User: The target is the sulfurtransferase complex subunit TusB from a Candidatus Lokiarchaeota archaeon: MNEKNTIVYLYGFSTRRDDLLESLIKILNEQIQQKVNTSIILIQDGVIGTSQKSKIPLALEKLIKLPITIYAIIPDMQARGIDSIDLRNNIKAIDYEDLVDILVASPKIVSWV

The starting minibinder is: SREEELFRIILEIVRKMIKRAAEEFAASGGSEEEARKALERVEEMAQELMELFLRRIRERESQ

Here is the predicted structure of the unmutated complex.
Amino acid sequence: MNEKNTIVYLYGFSTRRDDLLESLIKILNEQIQQKVNTSIILIQDGVIGTSQKSKIPLALEKLIKLPITIYAIIPDMQARGIDSIDLRNNIKAIDYEDLVDILVASPKIVSWV
Amino acid sequence: SREEELFRIILEIVRKMIKRAAEEFAASGGSEEEARKALERVEEMAQELMELFLRRIRERESQ
Repeated sequence: MNEKNTIVYLYGFSTRRDDLLESLIKILNEQIQQKVNTSIILIQDGVIGTSQKSKIPLALEKLIKLPITIYAIIPDMQARGIDSIDLRNNIKAIDYEDLVDILVASPKIVSWV
Repeated sequence: SREEELFRIILEIVRKMIKRAAEEFAASGGSEEEARKALERVEEMAQELMELFLRRIRERESQ
């Protein structure tokens, strides 16, 4: 695995803004095609819709089908009534300690917050 | 530097936490007491995040 070819995206806007998240998905698809090891961390309003119990926003549904690692931050989920036990498949719940570890370890971070 | 870039990202996350709390309070029409409690919760979350970040940076410097 080429760790030099790794990008982490932070996404903090509402997942109900289909146009914005779809724009990011186009970029993520380019990263995937270029074999970049790509992950995304959903924070703030970016956690909206990550519960299996809620309607999934259209763009979020597209995001979770990508071959990338998807994280959602527990404090922001809790603030919005989302229990991590109810997270959709392929989304991993992380706390602030995990967030810091990922950011510190990542060679490139792109922030959409 | 790398640490400065990370610090700037963490500060932007914190800034957004505070901005969001202020916007939600304004939209809710809540009391001054509810606003104070909401701001305190955001400040505690921001402090926790910053402390974790600084600790992790110091740990890397000691290696």

Where does it sit?

Expert: Two binder helices lie across a largely hydrophobic target patch that includes Tyr96, Val100, Leu103, Val104 and Ile109, bordered by Asp45, Arg80, Glu97 and Asp101. All structures and binding effects here are predicted from modelled interfaces, not measured. Each variant is compared with the parent, the best design so far.

User: Does K16W/M17L strengthen or weaken the complex?

Expert: It is predicted to weaken it. In the parent, Lys16 touches target Gln44 and Val113 and hydrogen-bonds to the latter's backbone, while Met17 meets target Tyr96. The variant cannot be placed reliably, so its contacts are unknown, and either substitution could be responsible.

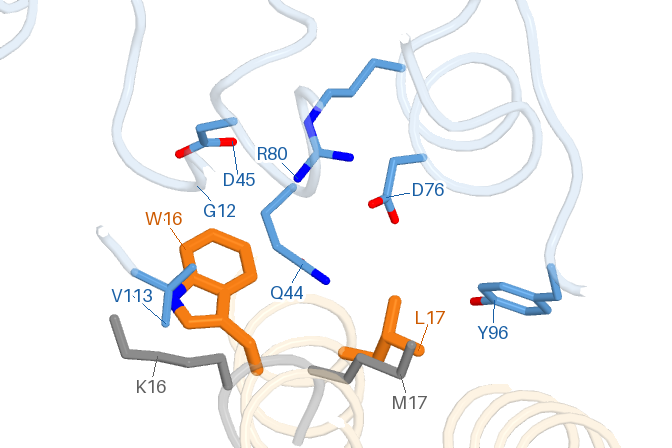
K16W/M17L near target Gln44, Tyr96 and Val113, with old side chains gray, new ones orange and target residues blue. Dashes in these pictures mark polar contacts in a single prediction; some don't hold up in repeat predictions, and the text doesn't count them.

User: Does the binder attach better after I10V/R56E?

Expert: No, less well in the prediction, and its position is uncertain. Binder Ile10 only grazes target Leu103, but Arg56 forms salt bridges with target Glu97 and Asp101. A glutamate there would plausibly repel both, though it is not tried alone.

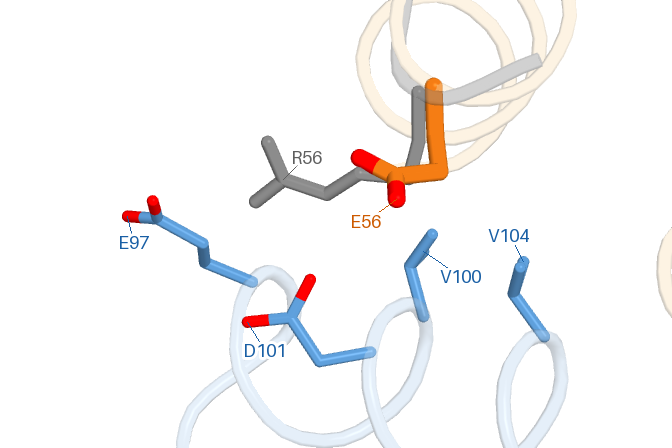
R56E with target Glu97, Val100, Asp101 and Val104.

User: Does I13Q strengthen the binder's hold?

Expert: No, predicted binding gets much weaker, with no dependable placement. Binder Ile13 rests against target Ile43, and its backbone hydrogen-bonds to Gln44. A polar amide probably suits this greasy spot poorly.

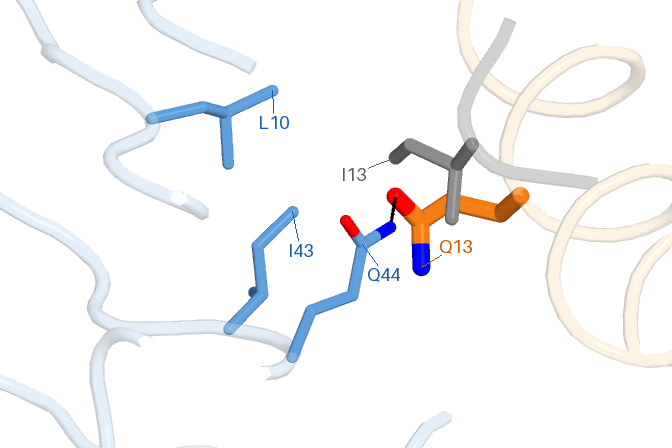
I13Q with target Leu10, Ile43 and Gln44.

User: What does R2V/K16I do to the complex?

Expert: It greatly weakens the modelled complex and leaves the arrangement in doubt. Neither new side chain can make the hydrogen bonds that Arg2 offers the target backbone at Leu103 and Ser106, or Lys16 at Val113. Their separate effects are unknown.

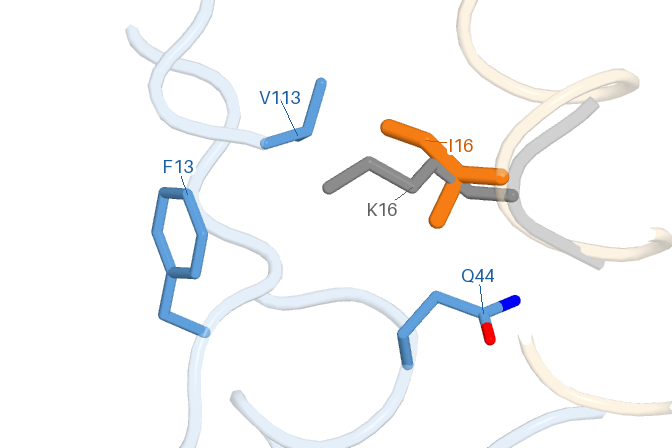
K16I with target Phe13, Gln44 and Val113.

User: Is attachment better with R60A?

Expert: No, it is predicted to be about as before. Alanine gives up Arg60's contact with target Val104, while binder Arg2 gains a hydrogen bond to that valine's backbone. The long side chain seems dispensable.

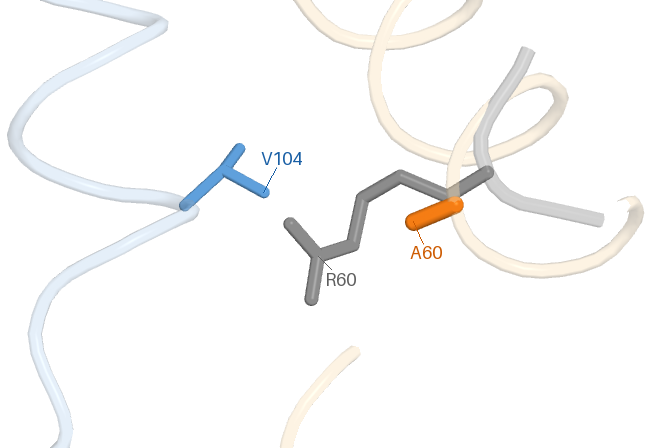
R60A with target Val104.

User: Does R2I/L6V tighten the hold?

Expert: No, computed binding stays roughly where it was. Ile2 trades arginine's backbone hydrogen bonds for contact with target Ile109. Val6 still reaches target Leu103 and Val104, and binder Ile57 now meets Val104. Hydrophobic packing may offset the lost bonds.

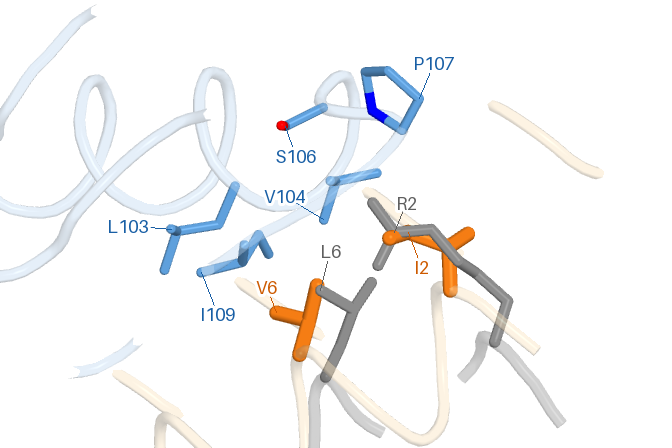
R2I/L6V with target Leu103, Val104, Ser106 and Ile109.

User: Does R2K strengthen or weaken the complex?

Expert: Neither, by prediction. Lysine also donates hydrogen bonds to the target backbone, keeping Ser106 and exchanging Leu103 for Val104. Binder Arg20 also comes to rest against target Arg80.

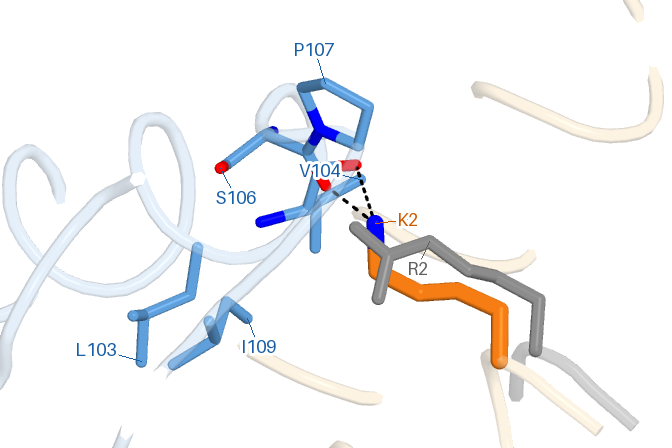
R2K with target Leu103, Val104 and Ser106.

User: Does the binder attach better after R60K?

Expert: No, expected attachment is about the same. Lys60 keeps the contact with target Val104 and adds a hydrogen bond to its backbone, and binder Glu12 picks up target Val113. These extra contacts bring no clear gain, so the starting design remains the parent.

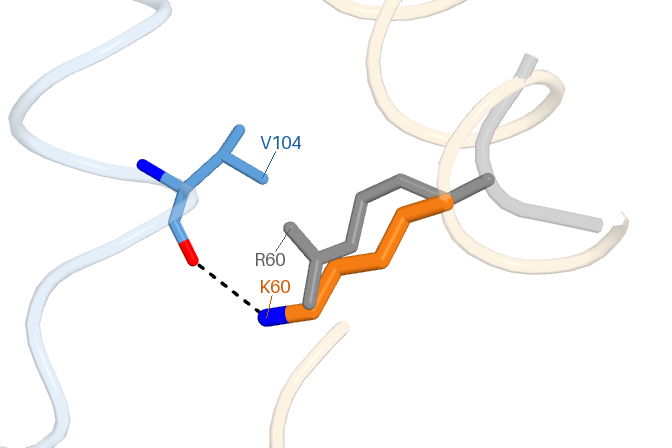
R60K with target Val104.

User: Does K16G strengthen the hold?

Expert: Yes, it strengthens predicted binding, and this variant becomes the parent. Glycine loses lysine's contacts with target Val113 and only brushes Gln44. Binder Glu12 now lies against Val113, while Ile13 loses target Ile43. The contacts do not explain the gain well. Relief of crowding is possible, and would fit the poor showing of the pairs containing Trp16 or Ile16.

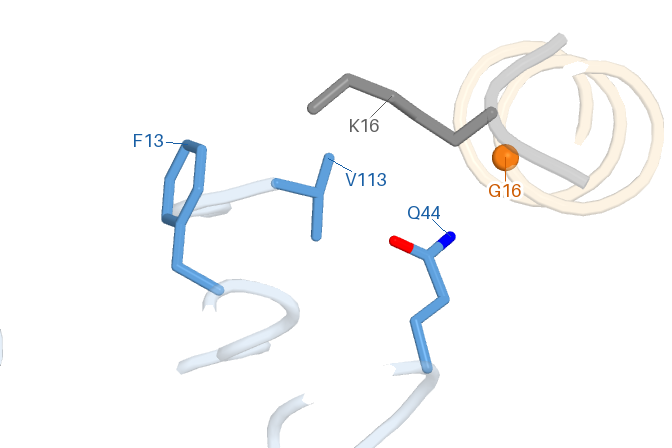
K16G with target Phe13, Gln44 and Val113.

User: How does E12N/R56H affect the complex?

Expert: It weakens the predicted complex. Asn12 loses glutamate's hydrogen bond to target Ser111 and hardly reaches Val113. His56 still lies on target Val100 and Val104, but the salt bridge to Asp101 becomes a hydrogen bond. Both side chains are shorter and largely uncharged, and either loss could matter.

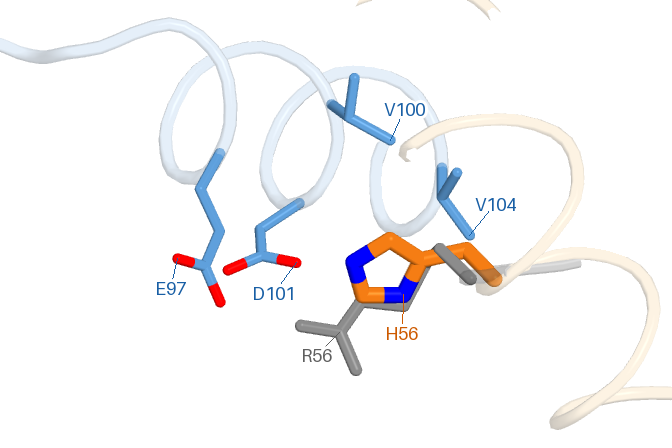
R56H with target Glu97, Val100, Asp101 and Val104.

User: Is attachment better with M45R/R56K?

Expert: Yes, it is predicted to attach better, and the pair is carried forward. Binder Arg45 settles against target Tyr96, which Met45 only skims. Lys56 forms salt bridges with both target Glu97 and Asp101, where this parent's arginine reaches only Asp101. Binder Arg60 also gains a hydrogen bond to target Val104's backbone. Fuller ring contact and better charge pairing could each contribute.

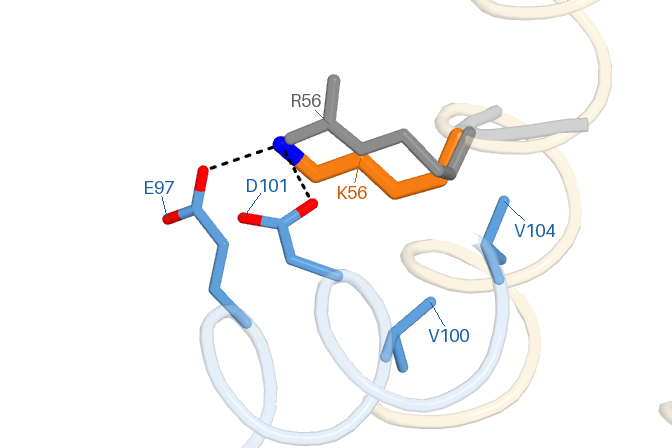
R56K with target Glu97, Val100, Asp101 and Val104.

User: Does F53Y strengthen the hold?

Expert: No, modelled binding gets weaker. Either ring makes only glancing contact with target Val100, so the contacts do not account for it. The added hydroxyl may sit awkwardly in nonpolar surroundings.

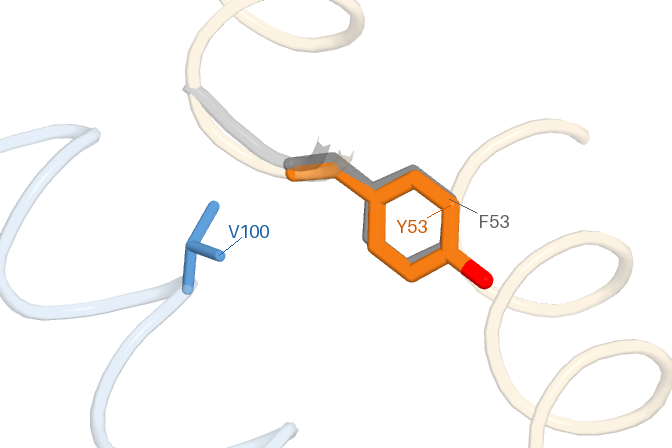
F53Y with target Val100.

User: Does I57V strengthen or weaken the complex?

Expert: It is predicted to do neither. Binder residue 57 has no lasting target contact in parent or variant, which probably makes one methyl group unimportant.

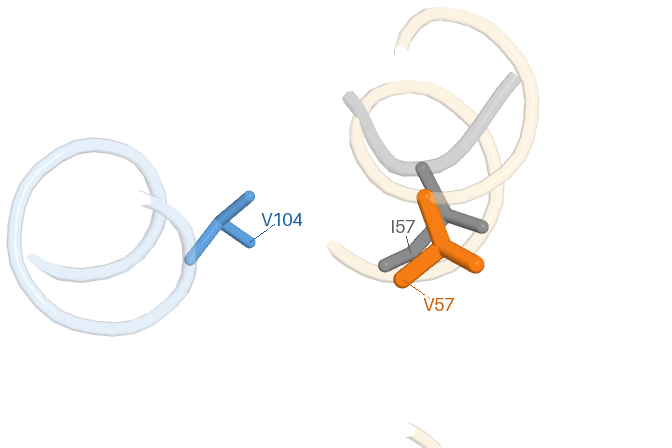
I57V with target Val104.

User: Does the binder attach better after R20Y/E48L?

Expert: Yes, predicted attachment improves, making this the parent. Tyr20 keeps arginine's hydrogen bond to the backbone of target Ala79, lies against both Ala79 and Arg80, and removes a positive charge beside Arg80. Leu48 meets target Tyr96 as glutamate did, but offers the ring a nonpolar partner. Either could help, even as binder Lys56 gives up target Glu97 and gains Val104.

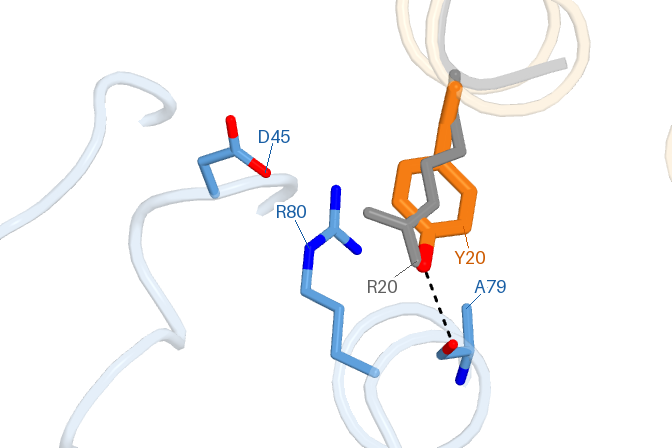
R20Y with target Asp45, Ala79 and Arg80.

User: Does Y20I/L48W tighten the hold?

Expert: No, computed binding is far weaker. Ile20 touches target Ala79 but loses the hydrogen bond and the Arg80 contact. Trp48 stays on target Tyr96, yet binder Leu52 shifts from that ring to Val100, and Glu12 loses its bond to target Ser111. Losing tyrosine, adding bulk at 48, or both may unsettle the fit.

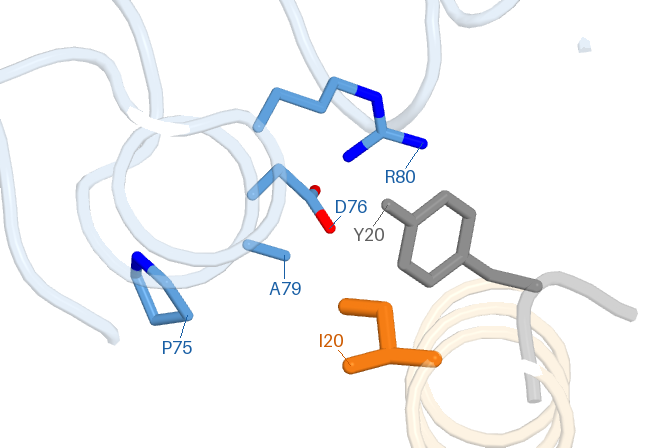
Y20I with target Pro75, Asp76, Ala79 and Arg80.

User: What does E12K/R55K do to the complex?

Expert: It leaves predicted strength about unchanged. Like glutamate, Lys12 hydrogen-bonds to target Ser111 and lies on Val113, suggesting that reach and polarity matter more than the sign of the charge. Binder residue 55 makes no persistent target contact either way.

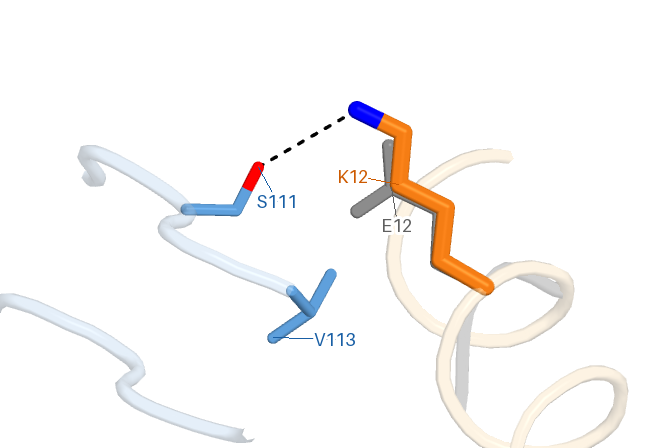
E12K with target Ser111 and Val113.

User: Is attachment better with R2L/Y20M?

Expert: No, it is predicted to be much worse. Leu2 loses arginine's backbone hydrogen bonds and finds no stable partner. Met20 touches target Arg80 but lets go of Ala79. Since position 2 tolerates other changes, losing tyrosine is the likelier cause, though this is not isolated.

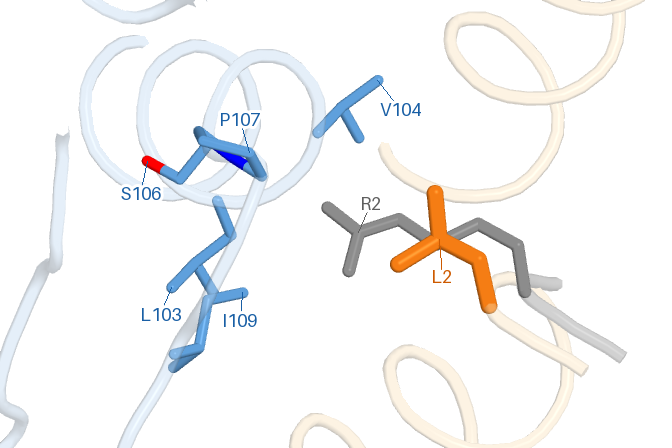
R2L with target Leu103, Val104, Ser106 and Ile109.

User: Which design comes out best?

Expert: The one carrying K16G/R20Y/M45R/E48L/R56K, with a confidently modelled interface and predicted binding far better than the start: SREEELFRIILEIVRGMIKYAAEEFAASGGSEEEARKALERVEERAQLLMELFLRKIRERESQ

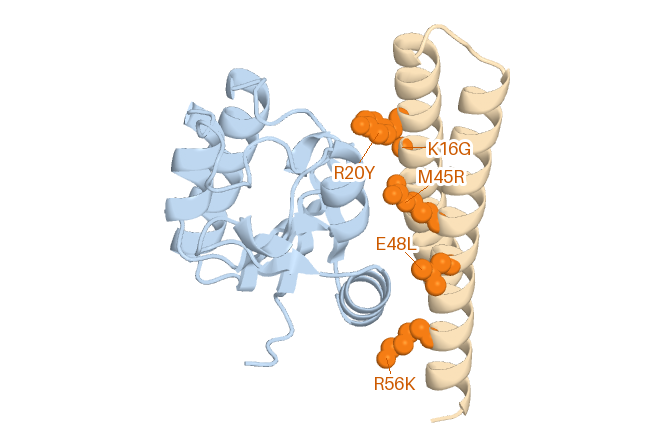
The final complex, with the target pale blue, the binder pale orange and side chains that differ from the start as orange spheres.

User: What does this target want from a binder?

Expert: The predictions favor surrounding target Tyr96 with binder Met17, Arg45, Leu48, Leu49 and Leu52, and covering target Leu103, Val104 and Ile109 with aliphatic residues at binder positions 6 and 9. They favor glycine at 16 and a long polar side chain at 12 to reach target Ser111. They also favor tyrosine at 20 against target Ala79 and Arg80, and a positive charge at 56 beside target Asp101, although the evidence for 12, 20, 45, 48 and 56 comes from paired substitutions. Binder positions 2, 55, 57 and 60 tolerate some change.

They disfavor glutamine in place of Ile13 and tyrosine in place of Phe53. With less certainty, they also argue against bulky hydrophobic residues at 16, isoleucine or methionine at 20, tryptophan at 48, and glutamate or histidine at 56.